Substitutions in a minibinder against a VRR-NUC domain-containing protein

The target was a VRR-NUC domain-containing protein from Endozoicomonadaceae. Its site was a patch of aromatic and aliphatic side chains, bordered by exposed backbone and charged residues.

Target sequence: MTVIKTKPRPKTARKKPTEYEDNELTAFMNWMRCRHPTRFVYLFHPPNGGHRNKVTGAKLKRMGVKRGVPDVFYMEGRGCYSGLVVEFKATPPKDSVVSKEQREWIDRLRAQRFRAVVCKGFEAIKKEFEWYLSLPDNRTIEERDRVY

Starting binder, a three-helix design of 70 residues: QALSREEQMEQVRALLRQLRRNGFDPNSFRYRFAENLLRYLERGMDPAAAQRAAFEEALEELEEEQRRRQ

The predicted pose of the binder on its target:
């Protein structure tokens, strides 16, 4: 099993909020990989801050890519939810402000029966995932909720 | 460290196999997401951009279908 490495940067008077977030989120991804290895296949985390002007097919996809996409997708439906999506922030007071674009994403996801939340810090996202995983399997519910 | 492109493609293929094995509707959000993501990765798109684009496209498809039904 490949462990996602966390390498803290040297401390300065002030780091960017994304650096604090990246460190804590990497720790969470490693925790999930170690504690729930069979569920890790459902877990996705696009890194923050990538440039949309990449050489390959980025132009073809730019129109569909918007700022504010949540940090973590867990693609297993449970309870009444189609999946769990988390906008991740560092532990306060290192947390950044939730942007308008991020709030709009959360609202759209909730309208589609996702559990969509903001989690501030490793302990918060861990608790949220533990709660979500405690919900009953909803494979049958998801099939009934398909609009076709 | 972020997953390599090949590692992410393997993760997505594993997700698709599980969805097929469990009989999920190919039109479901997570199925569309996985198919979109694999397509973008195969075309050479940056993995982070691919995940964001695949997620947004799948959501837009679902929202569009809901509008057509009303």

All structures and outcomes were computed, and none was confirmed by experiment. Each round substituted binder residues in the incumbent, the best design up to that point.

Round 1. Phe55 to Tyr altered a helix 3 residue that lay against target Phe73, Met75, Val85, Trp105 and Leu109. The variant was predicted to bind far less readily than the incumbent. It could not be placed reliably on the target, possibly because the added hydroxyl was costly to bury among nonpolar side chains.

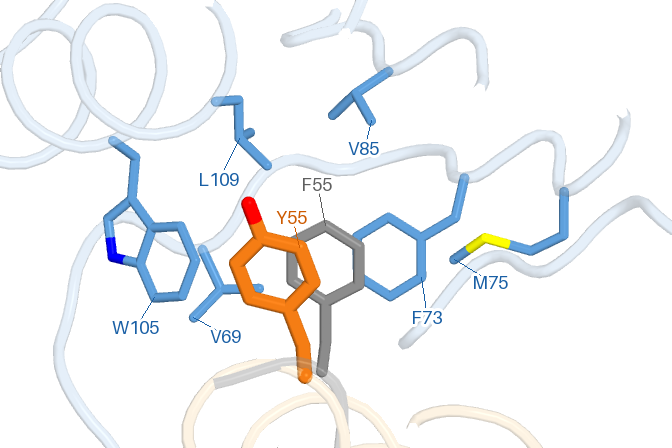
Phe55 to Tyr is overlaid on the earlier pose, with the old side chain gray, the new one orange, and target residues including Phe73, Met75 and Trp105 blue. Dashes in these pictures mark polar contacts in a single prediction; the text counts only contacts that most of the models share.

Round 2. Phe55 to Gly removed the side chain from that same pocket. One would expect this variant to bind much more weakly than the incumbent. No dependable pose emerged, and glycine probably both emptied the pocket and loosened the helix.

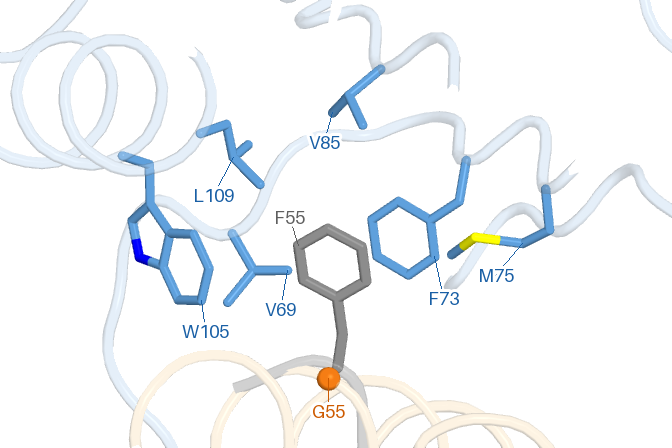
Phe55 to Gly is overlaid on the earlier pose beside target Phe73, Trp105 and Leu109.

Round 3. Gln11 to Arg replaced a helix 1 residue that hydrogen-bonded to the backbone of target Phe40, Val41 and Leu43. Carrying arginine, the binder formed a far weaker predicted interaction. Its placement became uncertain, perhaps because arginine is longer and cannot both donate and accept hydrogen bonds as an amide does.

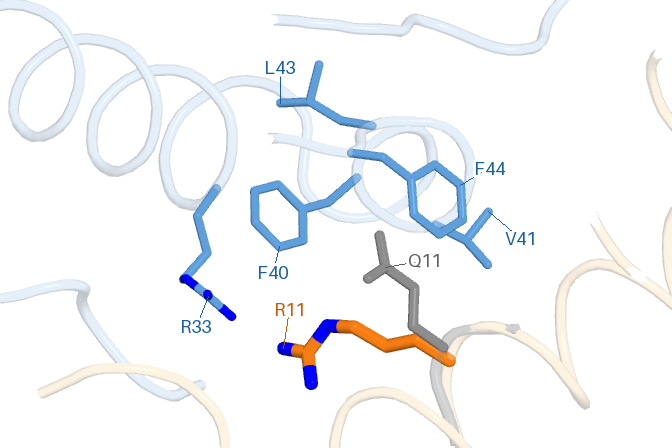
Gln11 to Arg is overlaid on the earlier pose beside target Phe40, Val41 and Leu43.

Round 4. Asn22 to Asp and Leu37 to Lys came together. The backbone of Asn22, in helix 1, had bonded to target Arg139, while Leu37, in helix 2, had touched target Phe44. The computed result was a large regression, with no reliable pose. Either new charge may have suited its surroundings poorly, but their effects were not separated.

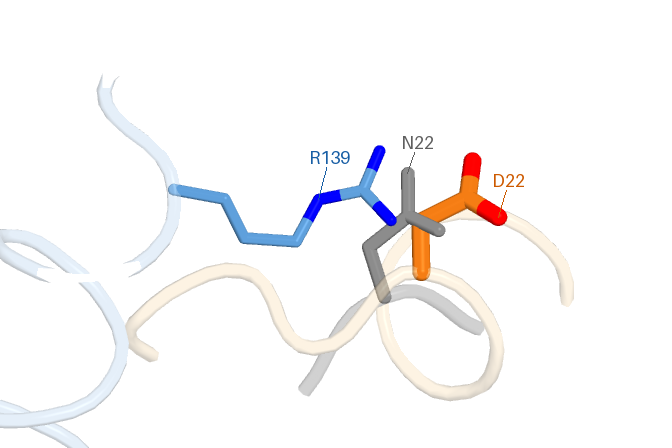
Asn22 to Asp is shown with target Arg139.

Round 5. Gln1 to Glu changed the binder's first residue, which had no persistent target contact. The binder bearing it was predicted to stick about as well as the incumbent. Glutamate found no steady partner either, which likely explained the result, and it was not kept.

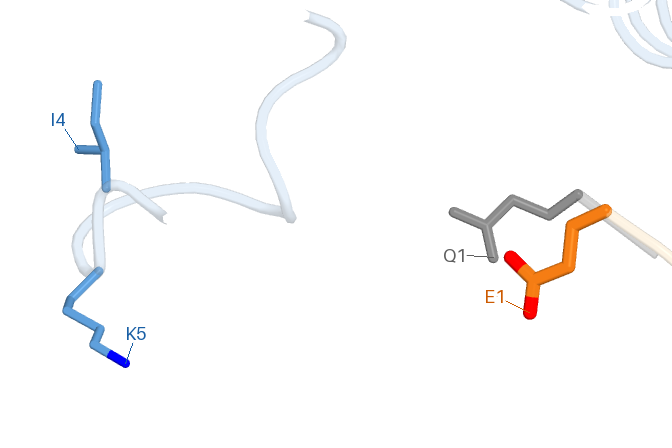
Gln1 to Glu is shown with target Ile4 and Lys5.

Round 6. Phe33 to Pro accompanied Glu60 to Tyr. Phe33, in helix 2, had rested on target Phe44, Phe73 and Met75, whereas Glu60, in helix 3, had only grazed target Arg108. All told, the variant was predicted to bind far more weakly. No clear pose remained. Proline was the likelier cause, since it removes an aromatic ring and disrupts helices, but it was not tested alone.

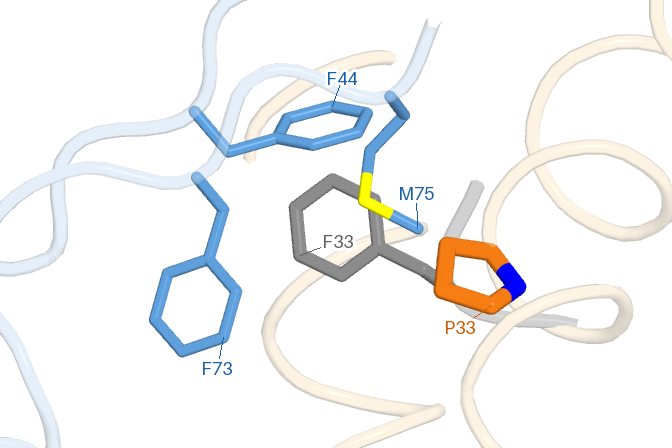
Phe33 to Pro is shown with target Phe44, Phe73 and Met75.

Round 7. The substitutions were Val12 to Glu, Asn22 to Tyr, Arg30 to Asn and Glu60 to Gln. Val12 had touched target Phe44, and Arg30, in helix 2, had bonded to the backbone of target Met75 and Ser82 and paired with target Glu142. The binder was now predicted to engage far less readily and lacked a credible pose. A charge beside the aromatic patch and the loss of arginine's reach were both plausible causes.

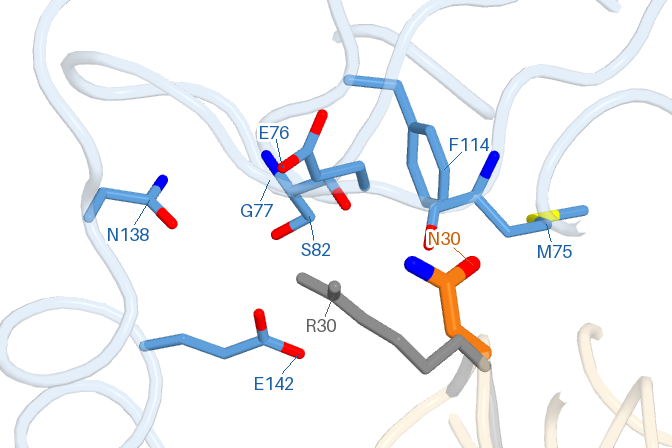
Arg30 to Asn is overlaid on the earlier pose beside target Met75, Ser82 and Glu142.

Round 8. Ala48 to Gly removed a helix 3 methyl group that sat against target Pro47. One would expect this variant to bind more tightly, and it became the incumbent. Gly48 only brushed target Pro46 and Pro47, and the pose shifted, parting binder Phe55 from target Val85. The extra room may have let the helix settle better, although the contacts did not explain the gain.

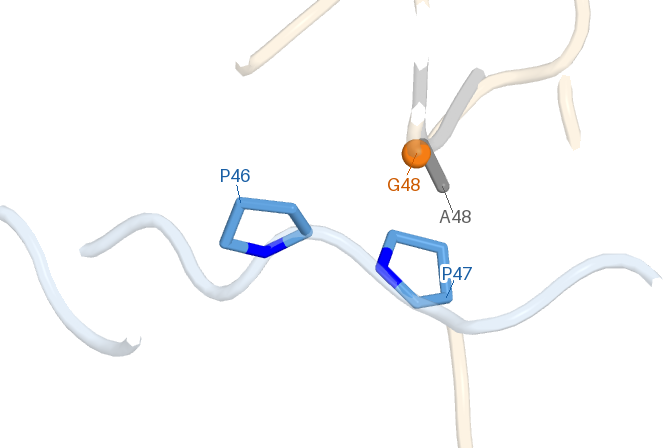
Ala48 to Gly is shown with target Pro46 and Pro47.

Round 9. Leu59 to Met changed a helix 3 residue nestled against target Trp105, Arg108, Leu109 and Gln112. With methionine, the modelled interaction was stronger, and the substitution was kept. Met59 had the same neighbours, while binder Arg30, Tyr40 and Ala49 gained packing against target Met75, Met63 and Leu60, respectively. The flexible, unbranched chain probably allowed a closer fit elsewhere.

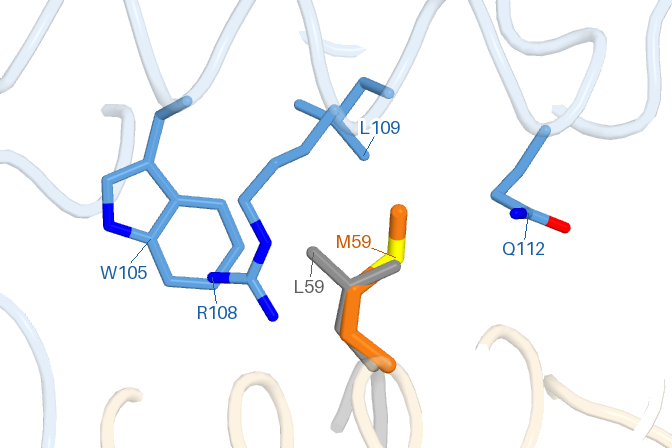
Leu59 to Met is shown with target Trp105, Arg108, Leu109 and Gln112.

Round 10. Leu3 to Met, Leu37 to Arg, Gln51 to Phe and Arg52 to Tyr were combined. Leu3 had skimmed target Arg33, Leu37 had met target Phe44, and the helix 3 pair had bonded to target backbone from His45 to Pro47. Predicted binding showed essentially no change, and the incumbent stayed. In a shifted pose, both new rings reached target Phe73, but binder Gln11 lost its bonds to target Phe40 and Leu43. Gains and losses may have cancelled.

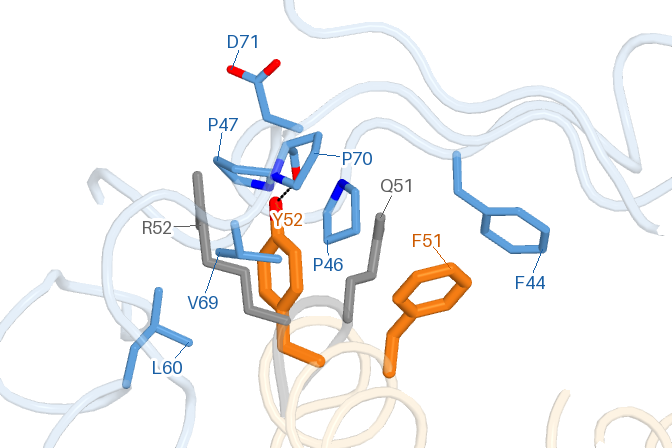
Arg52 to Tyr and Gln51 to Phe are shown with target Phe44, Pro46, Pro47 and Val69.

Round 11. Glu63 to Trp replaced a helix 3 residue that formed a salt bridge with target Arg108 and touched target Gln112. The binder bearing tryptophan was predicted to stick far worse. Trp63 made no lasting contact, and helix 3 lost packing against target Leu60 and Met63, suggesting that the charge pair had helped seat the helix.

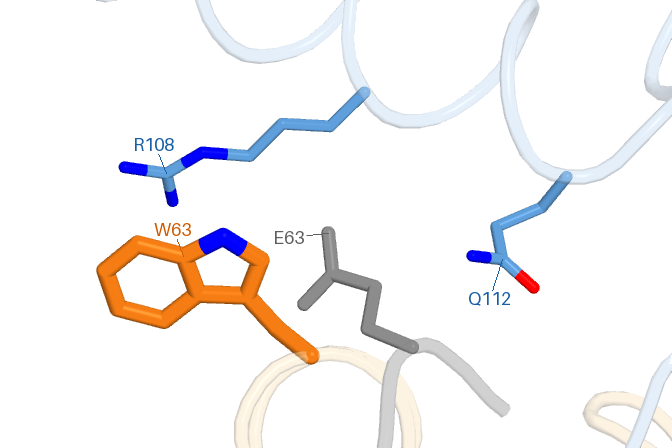
Glu63 to Trp is shown with target Arg108 and Gln112.

Round 12. Leu3 to Tyr, Met45 to Ser, Leu62 to Tyr and Glu63 to Ile came together. The loop residue Met45 had lain against target Lys59 and Met63, Leu62 against target Gln112, and Glu63 had paired with target Arg108. Overall, predicted binding was much weaker. The binder adopted a different pose, with Ser45 out of contact and Tyr62 and Ile63 against target Phe114. Losing the salt bridge may again have contributed.

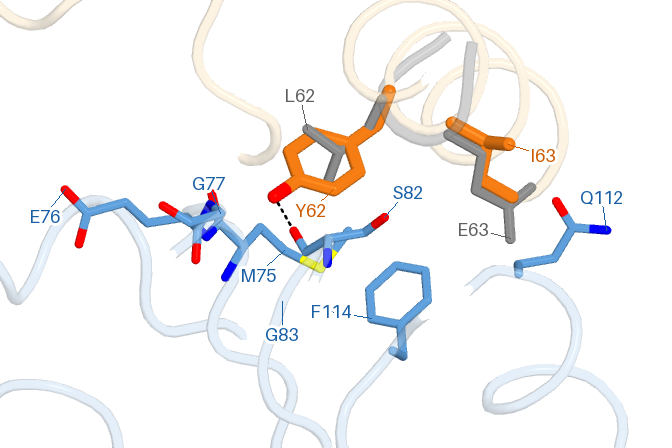
Leu62 to Tyr and Glu63 to Ile are shown with target Met75, Gln112 and Phe114, the old binder overlaid on the new pose.

Round 13. Arg30 to Pro, Phe55 to Tyr, Glu56 to Ala and Met59 to Leu altered residues in and around the hydrophobic pocket. Arg30 had paired with target Glu142, and Glu56 with target Lys66 and Arg108. The variant was predicted to bind far less readily. Tyr55 and Leu59 still packed against the target, so tyrosine could be accommodated in this setting, but those salt bridges vanished. Their loss, a proline in helix 2 and the added hydroxyl could each have mattered.

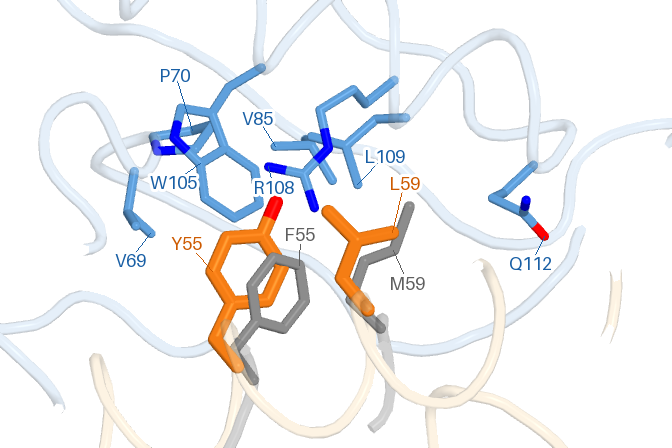
Phe55 to Tyr and Met59 to Leu are shown with target Val69, Trp105, Leu109 and Gln112.

Round 14. Leu62 to Pro changed a helix 3 residue that leaned on target Gln112. One would expect much weaker binding from this variant. Pro62 had no stable contact, and packing against target Leu60 and Met63 disappeared several turns away, consistent with proline distorting the helix.

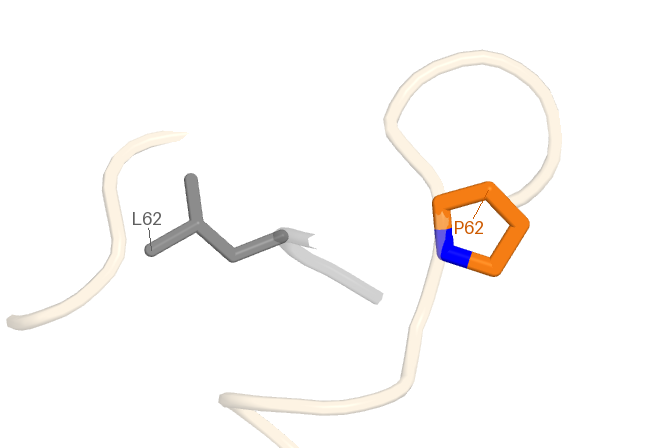
Leu62 to Pro is shown with the old binder overlaid on the new pose and no target residue near enough to draw.

Round 15. Leu15 to Met accompanied Glu56 to His. Leu15, in helix 1, had touched target Tyr42 and Phe44, while Glu56, besides its salt bridges, had packed against target Val65, Lys66 and Trp105. The modelled interaction roughly matched that of the incumbent, which was retained. His56 preserved that packing and a bond to the backbone of target Lys66, and Met15 also reached target Met75. Binder Glu60 switched from target Lys66 to Arg108, perhaps partly replacing the lost charge pairs.

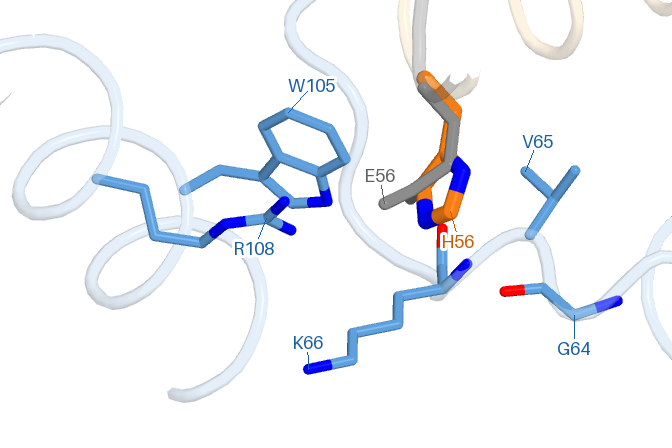
Glu56 to His is shown with target Val65, Lys66, Trp105 and Arg108.

Round 16. The substitutions were Gln8 to Leu in helix 1 and Ala49 to Glu, Glu65 to Tyr and Gln66 to Arg in helix 3. Gln8 and Glu65 had lacked steady partners, Ala49 had touched target Leu60, and Gln66 had bonded to target Gln112. The result was a predicted improvement, and all four were carried forward. Leu8 met target Phe44 and Tyr65 met target Val147 and Tyr148, while Glu49 and Arg66 kept the earlier partners. The added nonpolar contact plausibly outweighed repulsion between Arg66 and target Arg113, though no substitution was isolated.

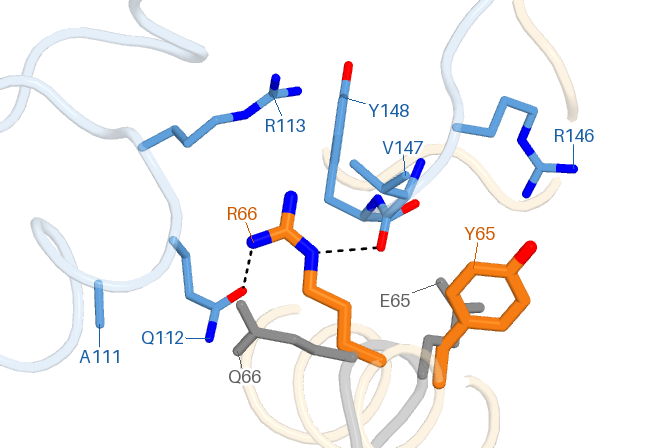
Gln66 to Arg and Glu65 to Tyr are shown with target Gln112, Arg113, Val147 and Tyr148.

Round 17. Ala53 to Glu changed a helix 3 residue in marginal contact with target Val65. The binder bearing it was expected to stick about as well as the incumbent, and it was not adopted. Glu53 formed a salt bridge with target Lys66, but binder Glu49 left target Leu60, possibly offsetting any benefit.

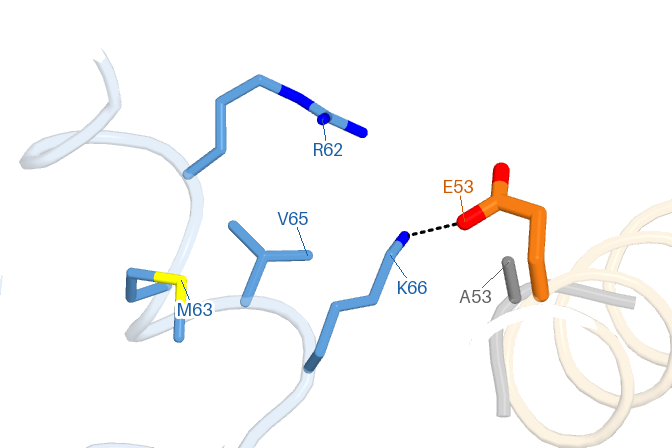
Ala53 to Glu is shown with target Val65 and Lys66.

Round 18. Asn22 to Arg was paired with Asp25 to Ser. Asn22 by then scarcely reached target Arg139, and the loop residue Asp25 formed a salt bridge with target Arg146. All told, the variant was predicted to bind more strongly, and both substitutions were kept. Arg22 bonded to target Tyr42 and paired with target Glu76 and Asp137. Ser25 had no steady partner, but binder Asn27 and Phe29 gained contacts with the target's C-terminal segment, while Arg30 lost its bridge to target Glu142. Charge complementarity at position 22 was a likely contributor, compatible with round 4, although that position was never changed alone.

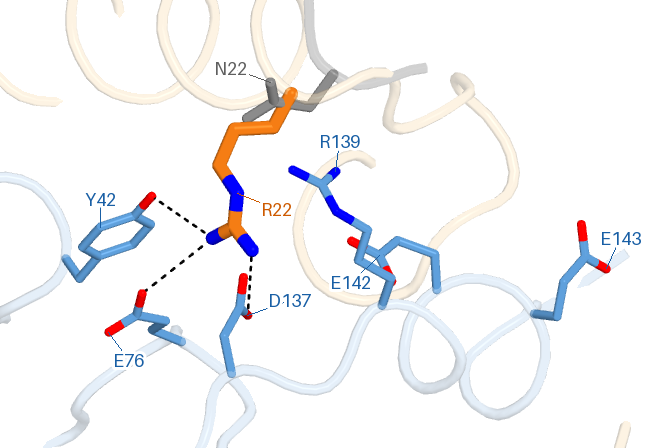
Asn22 to Arg is shown with target Tyr42, Glu76 and Asp137.

The round 18 design was the best overall, with far better predicted binding than the start. It had acquired Leu8, Arg22, Ser25, Gly48, Glu49, Met59, Tyr65 and Arg66.

Final sequence: QALSREELMEQVRALLRQLRRRGFSPNSFRYRFAENLLRYLERGMDPGEAQRAAFEEAMEELEEYRRRRQ

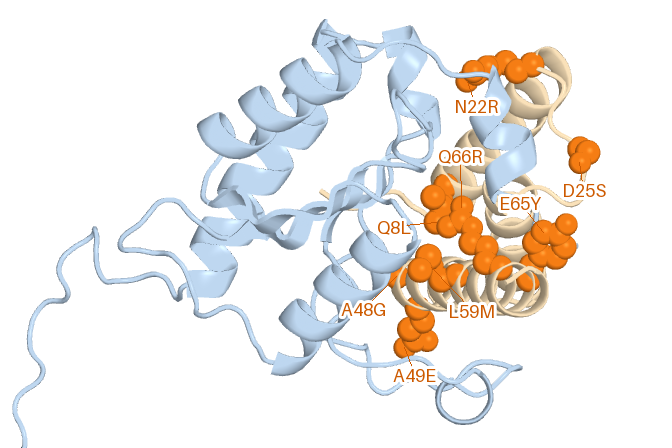
The final complex is shown with the target pale blue, the binder pale orange, and side chains that differ from the start as orange spheres.

The predictions favored a nonpolar centre, with binder Phe55 against target Phe73, Met75, Trp105 and Leu109, a flexible Met59 beside it, and binder Leu8, Leu15 and Phe33 around target Phe44. At the rim, they favored an amide at binder position 11 for the target backbone, an acid at 63 for target Arg108, and glycine at 48 near target Pro47. Combined substitutions gave less direct support to arginines at 22 and 30, facing acidic target residues, and to an aromatic ring at 65, against the target's C-terminus. Binder positions 37, 51, 52 and 56 tolerated some replacements in combination, and an extra salt bridge did not by itself ensure a gain. The predictions disfavored removing or hydroxylating the Phe55 ring, putting arginine at 11, exchanging Glu63 for a hydrophobic residue, and placing proline in the contacting helices.